The target was heat shock protein Hsp15 from Alphaproteobacteria, possibly a single domain of it. The site consisted of β-strands and neighbouring loops, where nonpolar side chains lay among polar and charged ones.

Target sequence: MDKWLWQARFFKTRSLAARQVSAGHVRVNATKITKASTQISPGDVLTFPQGNTIRVVKIDALAKRRGPAPEAQTLYIDMTPEAAPQSPRVGPRPTKKDRRDLDAFRED

The starting design, a helical minibinder of 90 residues: SYYEFFERIMDRFQEFAERNPDATPREMRRFMRRQYRKLHGQSSHPISEDDFMQAFDLLLAVLRQNPDFSREQFVKIFFSLAEQLADLQQ

The predicted pose of the binder on its target:
């Protein structure tokens, strides 16, 4: 797991990824995982905090190497809610409907 | 169990959504808050109402972007979001 998180460029170093897993910050299919070497597979859903957001990521492929960012992005489907860090205030993925959703940071 | 709390709520939400296909996000949030309050006392693991509702708001965003997930997958995502939010409060 830690290797994949590093290969997918969620963390700058594999050691940082391993520490996040060991701290219990990562869940695989709802299960909190503390073993950094835990096996993961395509189709698994990972949730973990990153900065001010909670990432929700579906694994699409396992990587052979840590490539550049465009290659890393092919390893997963990013399901992180656009509004998650802004949900208390702004949450717009305004489709083409530009209703007045855009009072910048709208609070709920 | 605590996970079963989320399963039961998601079953009720699915039934609500099937009966109310035009429900607004506000109506869905009201329904979910009512279910939280009704079922929370039966759970062995407390989550705050605020964390529960925030997790539901995040789940709705995931649902809209990924309509192909099964009910089981959505329950797992909902539980994971709730637990991540609860961990941030600690």
């Amino acid at each position: 797991m830690d290797k994949w998180l590093w290969q997918a460029r969620f963390f700058k170093t594999r050691s940082l990824a391993a520490r996040q897993v060991s701290a219990g910050h990562v869940r695989v299919n709802a299960t909190k995982i503390t073993k950094a070497s835990t096996q993961i597979s395509p189709g698994d859903v990972l949730t973990f905090p990153q900065g001010n957001t909670i990432r929700v990521v579906k694994i699409d492929a396992l990587a052979k190497r840590r490539g550049p960012a465009p290659e890393a992005q092919t390893l997963y489907i990013d399901m992180t809610p656009e509004a998650a860090p802004q949900s208390p205030r702004v949450g717009p993925r305004p489709t083409k409907k530009d209703r007045r959703d855009l009072d910048a940071f709208r609070e709920d | 169990s605590y996970y079963e709390f989320f399963e039961r709520i998601m079953d009720r939400f699915q039934e609500f959504a099937e009966r109310n296909p035009d429900a607004t996000p506000r109506e869905m949030r009201r329904f979910m808050r009512r279910q939280y309050r009704k079922l929370h006392g039966q759970s062995s693991h407390p989550i705050s109402e605020d964390d529960f509702m925030q997790a539901f708001d995040l789940l709705l965003a995931v649902l809209r972007q990924n309509p192909d997930f099964s009910r089981e997958q959505f329950v797992k995502i909902f539980f994971s979001l709730a637990e991540q939010l609860a961990d941030l409060q600690q």

All structures and binding effects described here were computed, and none was measured.

At the start, binder helix 3 rested Leu58, Ala61 and Val62 against target Pro81, and the following loop brought Asn66 and Phe69 to target Met79. On helix 4, Glu83 formed a salt bridge with target Arg27, Gln84 hydrogen-bonded to the backbone of target His25 and Thr47, and Leu85 lay against target Ile54. Each trial was made on, and compared with, the best design up to that point, called the parent sequence.

Trial 1, D57L/N66L/Q84V, was predicted to be very harmful. Binder Asp57 had made no lasting contact, whereas Asn66 and Gln84 both touched the target. The variant could not be placed with confidence, so its contacts were unknown. Valine's short, nonpolar side chain cannot reproduce glutamine's hydrogen bonds to the target backbone, which was one plausible cause.

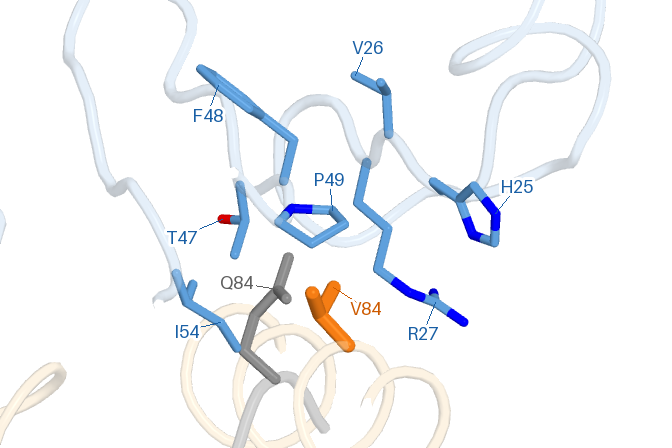
Q84V, with the old side chain in gray, the new one in orange, and target residues including His25, Thr47 and Ile54 in blue. In every panel, a dashed line is a polar contact in that particular model; the text counts only contacts that most of the models share.

In trial 2, N66V/E83P was computed to be strongly unfavorable and gave no reliable pose. Binder Asn66 had touched target Met79, and Glu83 had paired with target Arg27. Proline removed that negative charge and, lacking a backbone amide hydrogen, probably disturbed helix 4 as well.

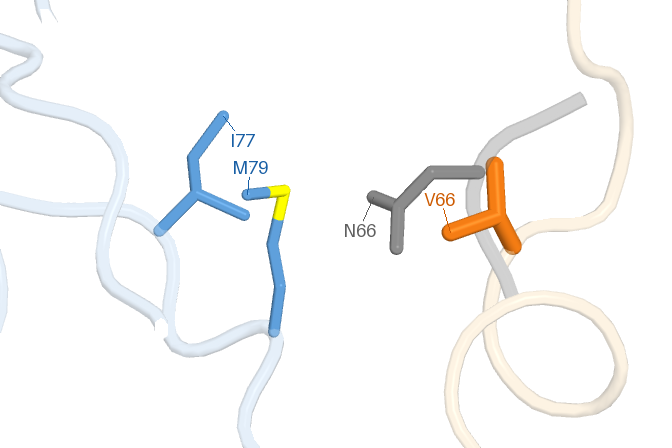
N66V beside target Ile77 and Met79.

R34M/S44Y/A61R, trial 3, was predicted to be helpful and became the parent sequence. Binder positions 34 and 44 made no steady contact before or after. Where Ala61 had touched target Pro81, the longer Arg61 lay against target Met79. The pose shifted: binder Asn66 and Phe69 left target Met79, the former hydrogen-bonding to target Lys58 and the latter meeting target Val45. Arginine's reach may have mattered, but its effect was not isolated.

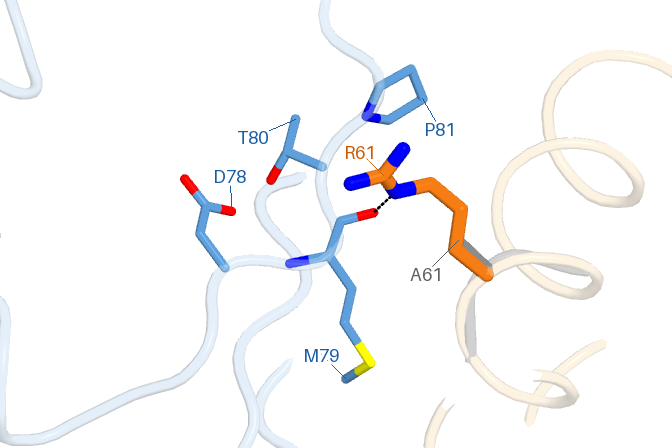
A61R near target Met79 and Pro81.

Trial 4 introduced D57E/R61H/S80P, computed to be highly unfavorable. No dependable complex emerged. Binder Asp57 had been free of the target, but Arg61 had touched target Met79 and Ser80 had hydrogen-bonded to target Arg27. A proline within helix 4 was again suspect, as was histidine's shorter reach.

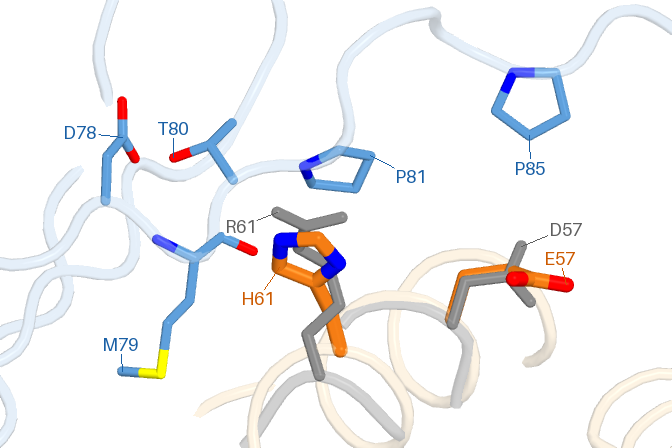
R61H and D57E with target Met79, Pro81 and Pro85.

The edits of trial 5, L58I/Q84W, were predicted to be very harmful, leaving the pose uncertain. Binder Leu58 had nestled against target Val56 and Pro81, and Gln84 had hydrogen-bonded to target Thr47 while lying against Arg27 and Ile54. Tryptophan may have been too large for that space, and β-branched isoleucine generally suits a helix less well than leucine.

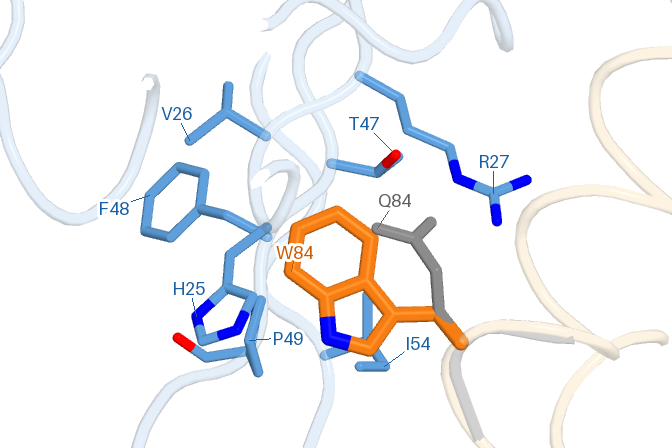
Q84W among target Arg27, Thr47 and Ile54.

Trial 6, R61L/V62Y/F69L/L88H, was also computed to be strongly unfavorable. Every edit altered a contact: binder Arg61 and Val62 had met target Met79, Phe69 had met target Val45, and Leu88 had met target Asn52 and Thr53. Without a trustworthy pose, the loss could not be traced to any one of them.

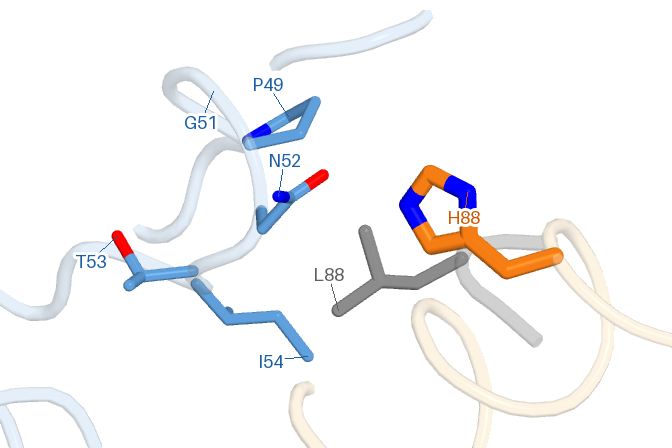
L88H beside target Asn52, Thr53 and Ile54.

In trial 7, Q84M/L85M/L88K was predicted to be severely harmful, and the binder found no convincing placement. These helix 4 positions had covered target Thr47 and the stretch from Asn52 to Ile54. Methionine is close to glutamine in size but lacks its amide, so lost hydrogen bonds at binder position 84 were a possible explanation, alongside altered packing where the leucines had been.

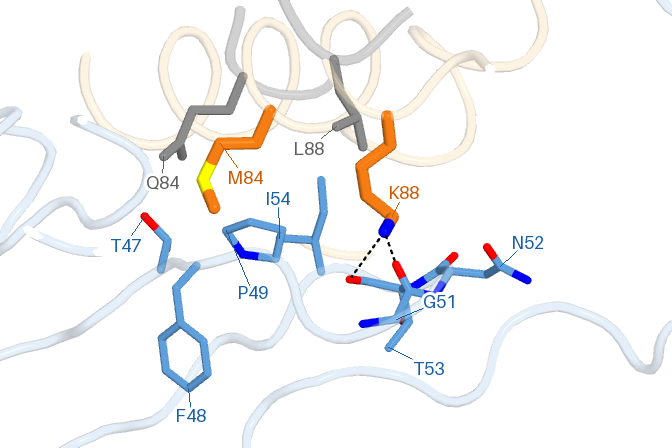
Q84M and L88K with target Thr47, Asn52 and Ile54.

Q54M/L58Y/S80N/L88I was computed to be unfavorable in trial 8. Binder position 54 stayed clear of the target. In a shifted pose, binder Tyr58 added hydrogen bonds to target Thr53 and the Ile54 backbone, Asn80 bonded to the backbone of target Ala30, and Ile88 reached target Ile54. Packing was lost between binder Asn66 and target Lys58, and between binder Leu81 and target Thr47. The local gains may have come at the expense of the overall fit.

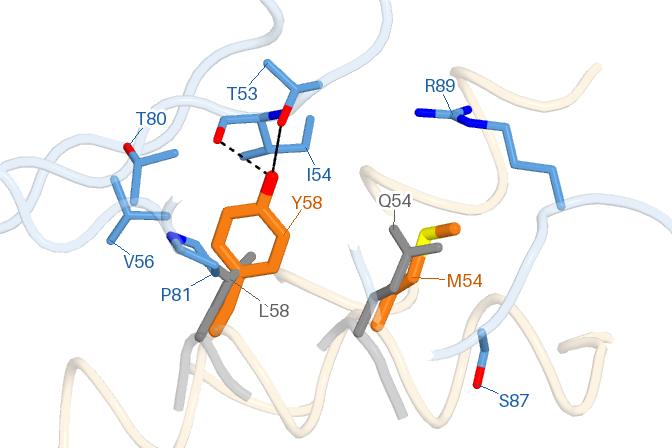
L58Y and Q54M near target Thr53, Ile54, Val56 and Pro81.

Trial 9, D50R/S80G, was predicted to be helpful, and both edits were carried forward. Binder position 50 had no steady partner in either form. Ser80 had hydrogen-bonded to target Arg27 and touched target Ala30, while Gly80 only grazed the arginine. The contacts did not explain the gain, although reduced crowding or the change in charge could have contributed.

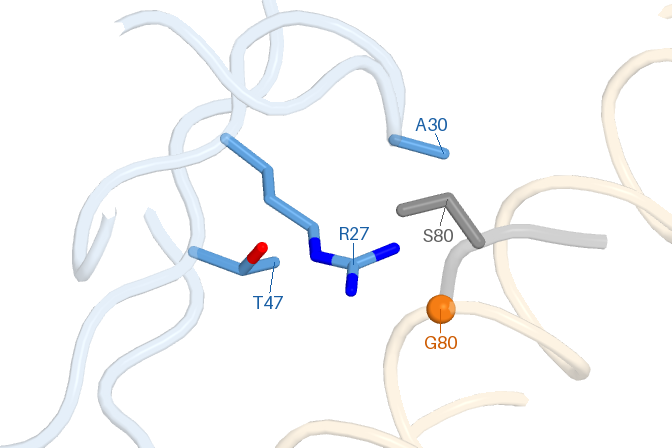
S80G with target Arg27, Ala30 and Thr47.

For trial 10, L81F/E83M/L85M/L88F was computed to be highly unfavorable, with no credible pose. The binder's leucines had lain against target Thr47 and Asn52 through Ile54, and its Glu83 had paired with target Arg27. The salt bridge was no longer possible, and bulky phenylalanines may have crowded the face of helix 4 that met the strands.

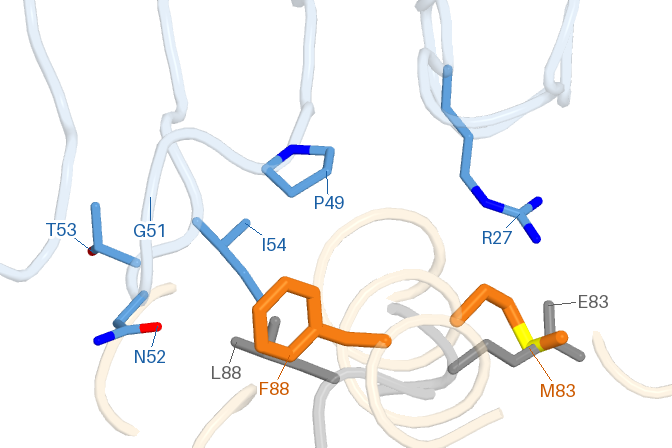
L88F and E83M with target Arg27, Asn52 and Thr53.

Trial 11 brought R61L/K76F/E83K, predicted to be very harmful. Binder Arg61 had rested on target Met79 and Pro81, and Lys76 had brushed target Ala30. The new contacts could not be established, but lysine at binder position 83 would be expected to repel target Arg27, which glutamate had attracted.

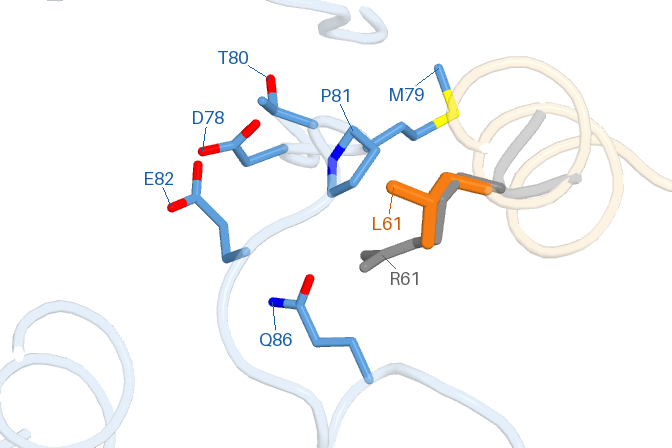
R61L beside target Met79, Pro81 and Glu82.

D22N/T24S/Q65K/Q84H, in trial 12, was computed to be unfavorable. Binder positions 22 and 24 remained out of contact. His84 preserved glutamine's contacts, including the hydrogen bonds to target Thr47, while position 65 traded packing against target Met79 for a bond to the backbone of target Asp78. As the pose shifted, some contacts formed, but binder Leu58 lost target Val56, Arg61 lost target Met79, and Asn66 lost its bond to target Lys58. That rearrangement may have accounted for the decline.

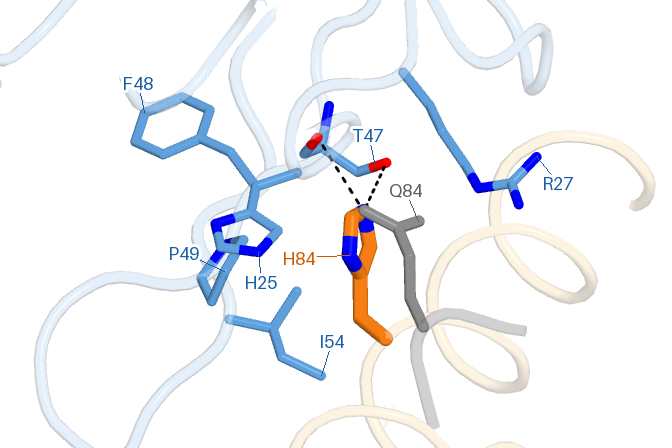
Q84H among target Arg27, Thr47 and Ile54.

Trial 13, L58F/I77V/Q84E/L88Y, was predicted to be severely harmful and yielded no reliable complex. Binder Ile77 had only skimmed target Ala30, whereas Leu58 and Leu88 had occupied packing sites that aromatic rings might overfill. Glutamate at position 84 kept glutamine's shape but could not donate a hydrogen bond to a target backbone carbonyl.

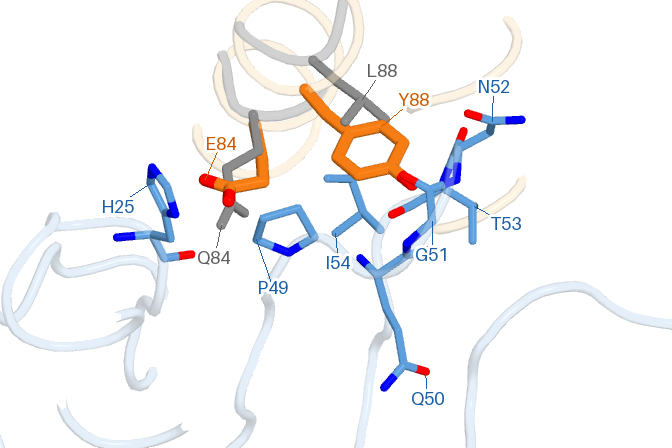
Q84E and L88Y near target His25, Asn52 and Ile54.

In trial 14, P25L/R61K/N66D/L85Q was computed to be strongly unfavorable, and the pose was unresolved. Binder Pro25 had made no steady contact, Arg61 had touched target Met79 and Pro81, and Asn66 had bonded to target Lys58. Placing a polar glutamine where binder Leu85 had covered target Ile54 was one of several possible causes.

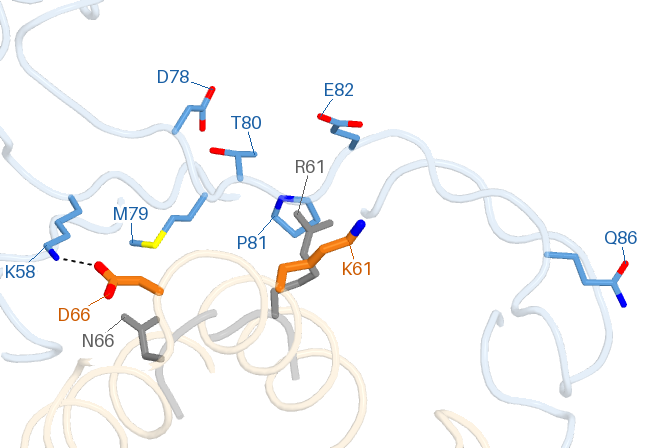
R61K and N66D with target Lys58, Met79 and Pro81.

Trial 15 combined Y3R/F69L/E83M/L88A, which was predicted to be helpful and gave the next parent sequence. The binder adopted a different pose. Its Arg3 now grazed target Asn29, and Leu69 met target Met79 where Phe69 had met target Val45. Met83 lay against target Arg27 without a salt bridge, and Ala88 gave up the contacts with target Asn52 and Thr53. F69L and E83M had each appeared in a strongly unfavorable set, so their effects either depended on context or had been masked by accompanying edits.

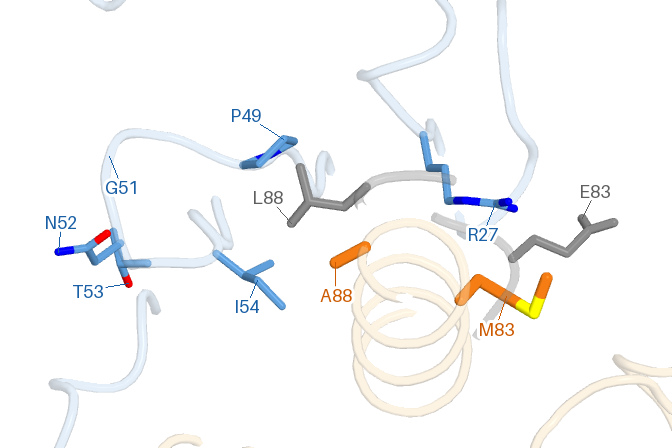
L88A and E83M with target Arg27, Asn52 and Thr53.

R61V/Q73W/M83S/Q84D was computed to be highly unfavorable in trial 16, with no dependable placement. Binder Arg61 had bonded to the backbone of target Glu82, and Gln84 to that of target His25 and Thr47. Met83 had leaned on target Arg27, and Gln73 had scarcely reached target Lys58. Valine, serine and aspartate were probably too short to maintain the interactions of the residues they replaced.

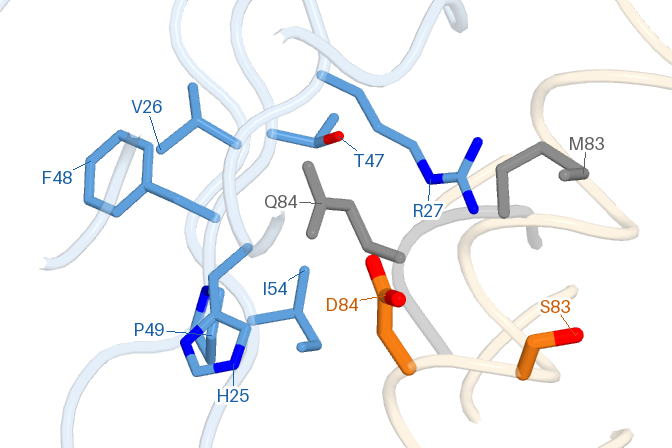
Q84D and M83S near target His25, Arg27 and Thr47.

Trial 17, D68N/F78L/F79H/Q89N, was computed to be favorable, and its edits were kept. Of these binder positions only 79 touched the target, with histidine resting on target Ala30 as phenylalanine had. The pose shifted, but the contacts offered no clear reason for the improvement.

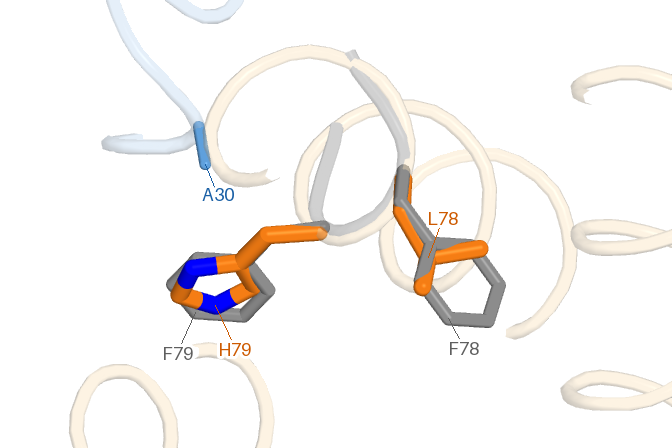
F79H and F78L with target Ala30.

In trial 18, L63I/F74K/K76I was predicted to be helpful and was retained. Binder positions 63 and 74 made no steady contact before or after, and Ile76 met target Asn29 and Val45 just as Lys76 had. A nonpolar side chain may have suited the valine better, though the other edits could have acted through the binder's own fold.

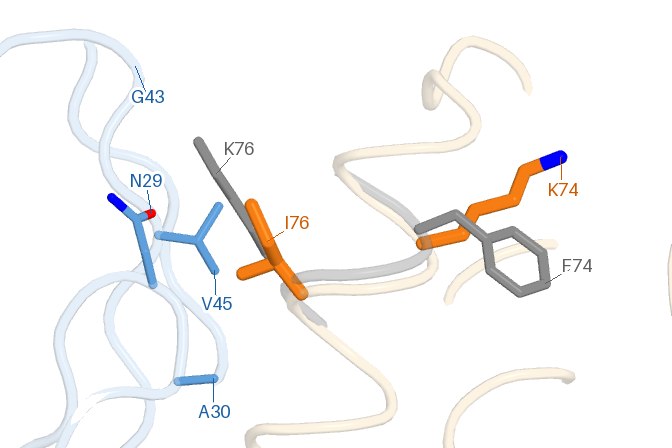
K76I and F74K near target Asn29 and Val45.

The best design came from trial 18 and carried the edits of trials 3, 9, 15, 17 and 18. It was computed to be far more favorable than the start, with a confidently predicted interface.

Its sequence: SYREFFERIMDRFQEFAERNPDATPREMRRFMRMQYRKLHGQSYHPISERDFMQAFDLLLRVIRQNPNLSREQKVIILHGLAMQLADANQ

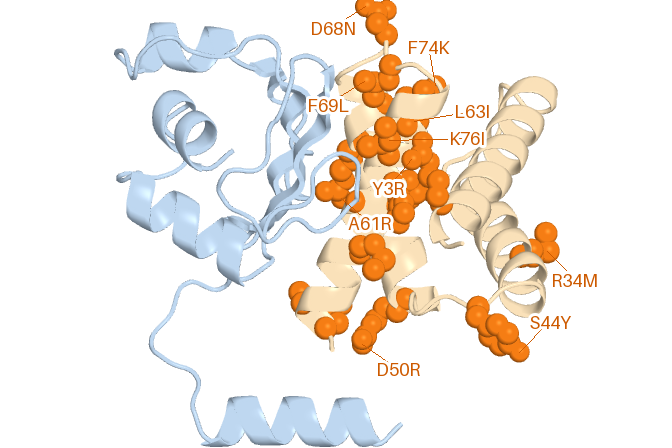
The final complex, with the target in pale blue, the binder in pale orange, and side chains that differ from the start as orange spheres.

The predictions favored a binder that laid helix 4 across the target's strands, with Gln84 hydrogen-bonding to the backbone of target His25 and Thr47. Every set that replaced this glutamine fared worse, and only the one with histidine, which could make similar bonds, kept a credible pose. Aliphatic binder residues supplied the surrounding packing: Ile76 on target Val45, Ile77 on target Val56 and Met79, and Leu81 and Leu85 on target Ile54. Binder Met83 lay against target Arg27, and Asp87 formed salt bridges with target Arg27 and Lys32, while small residues sufficed at binder positions 80 and 88.

Along the target loop from Met79 to Ala84, the favored design set Leu58 and Val62 against target Pro81 and Asn66 against target Met79, with the long, polar Arg61 and Gln65 hydrogen-bonding to target Glu82. The predictions disfavored sets that put proline in helix 4, lysine opposite target Arg27, or aromatic rings at binder positions 58, 81, 84 or 88, as well as those that replaced binder Arg61, Asn66 or Leu85. Because no edit was tried alone, each of these preferences remained an inference from combinations.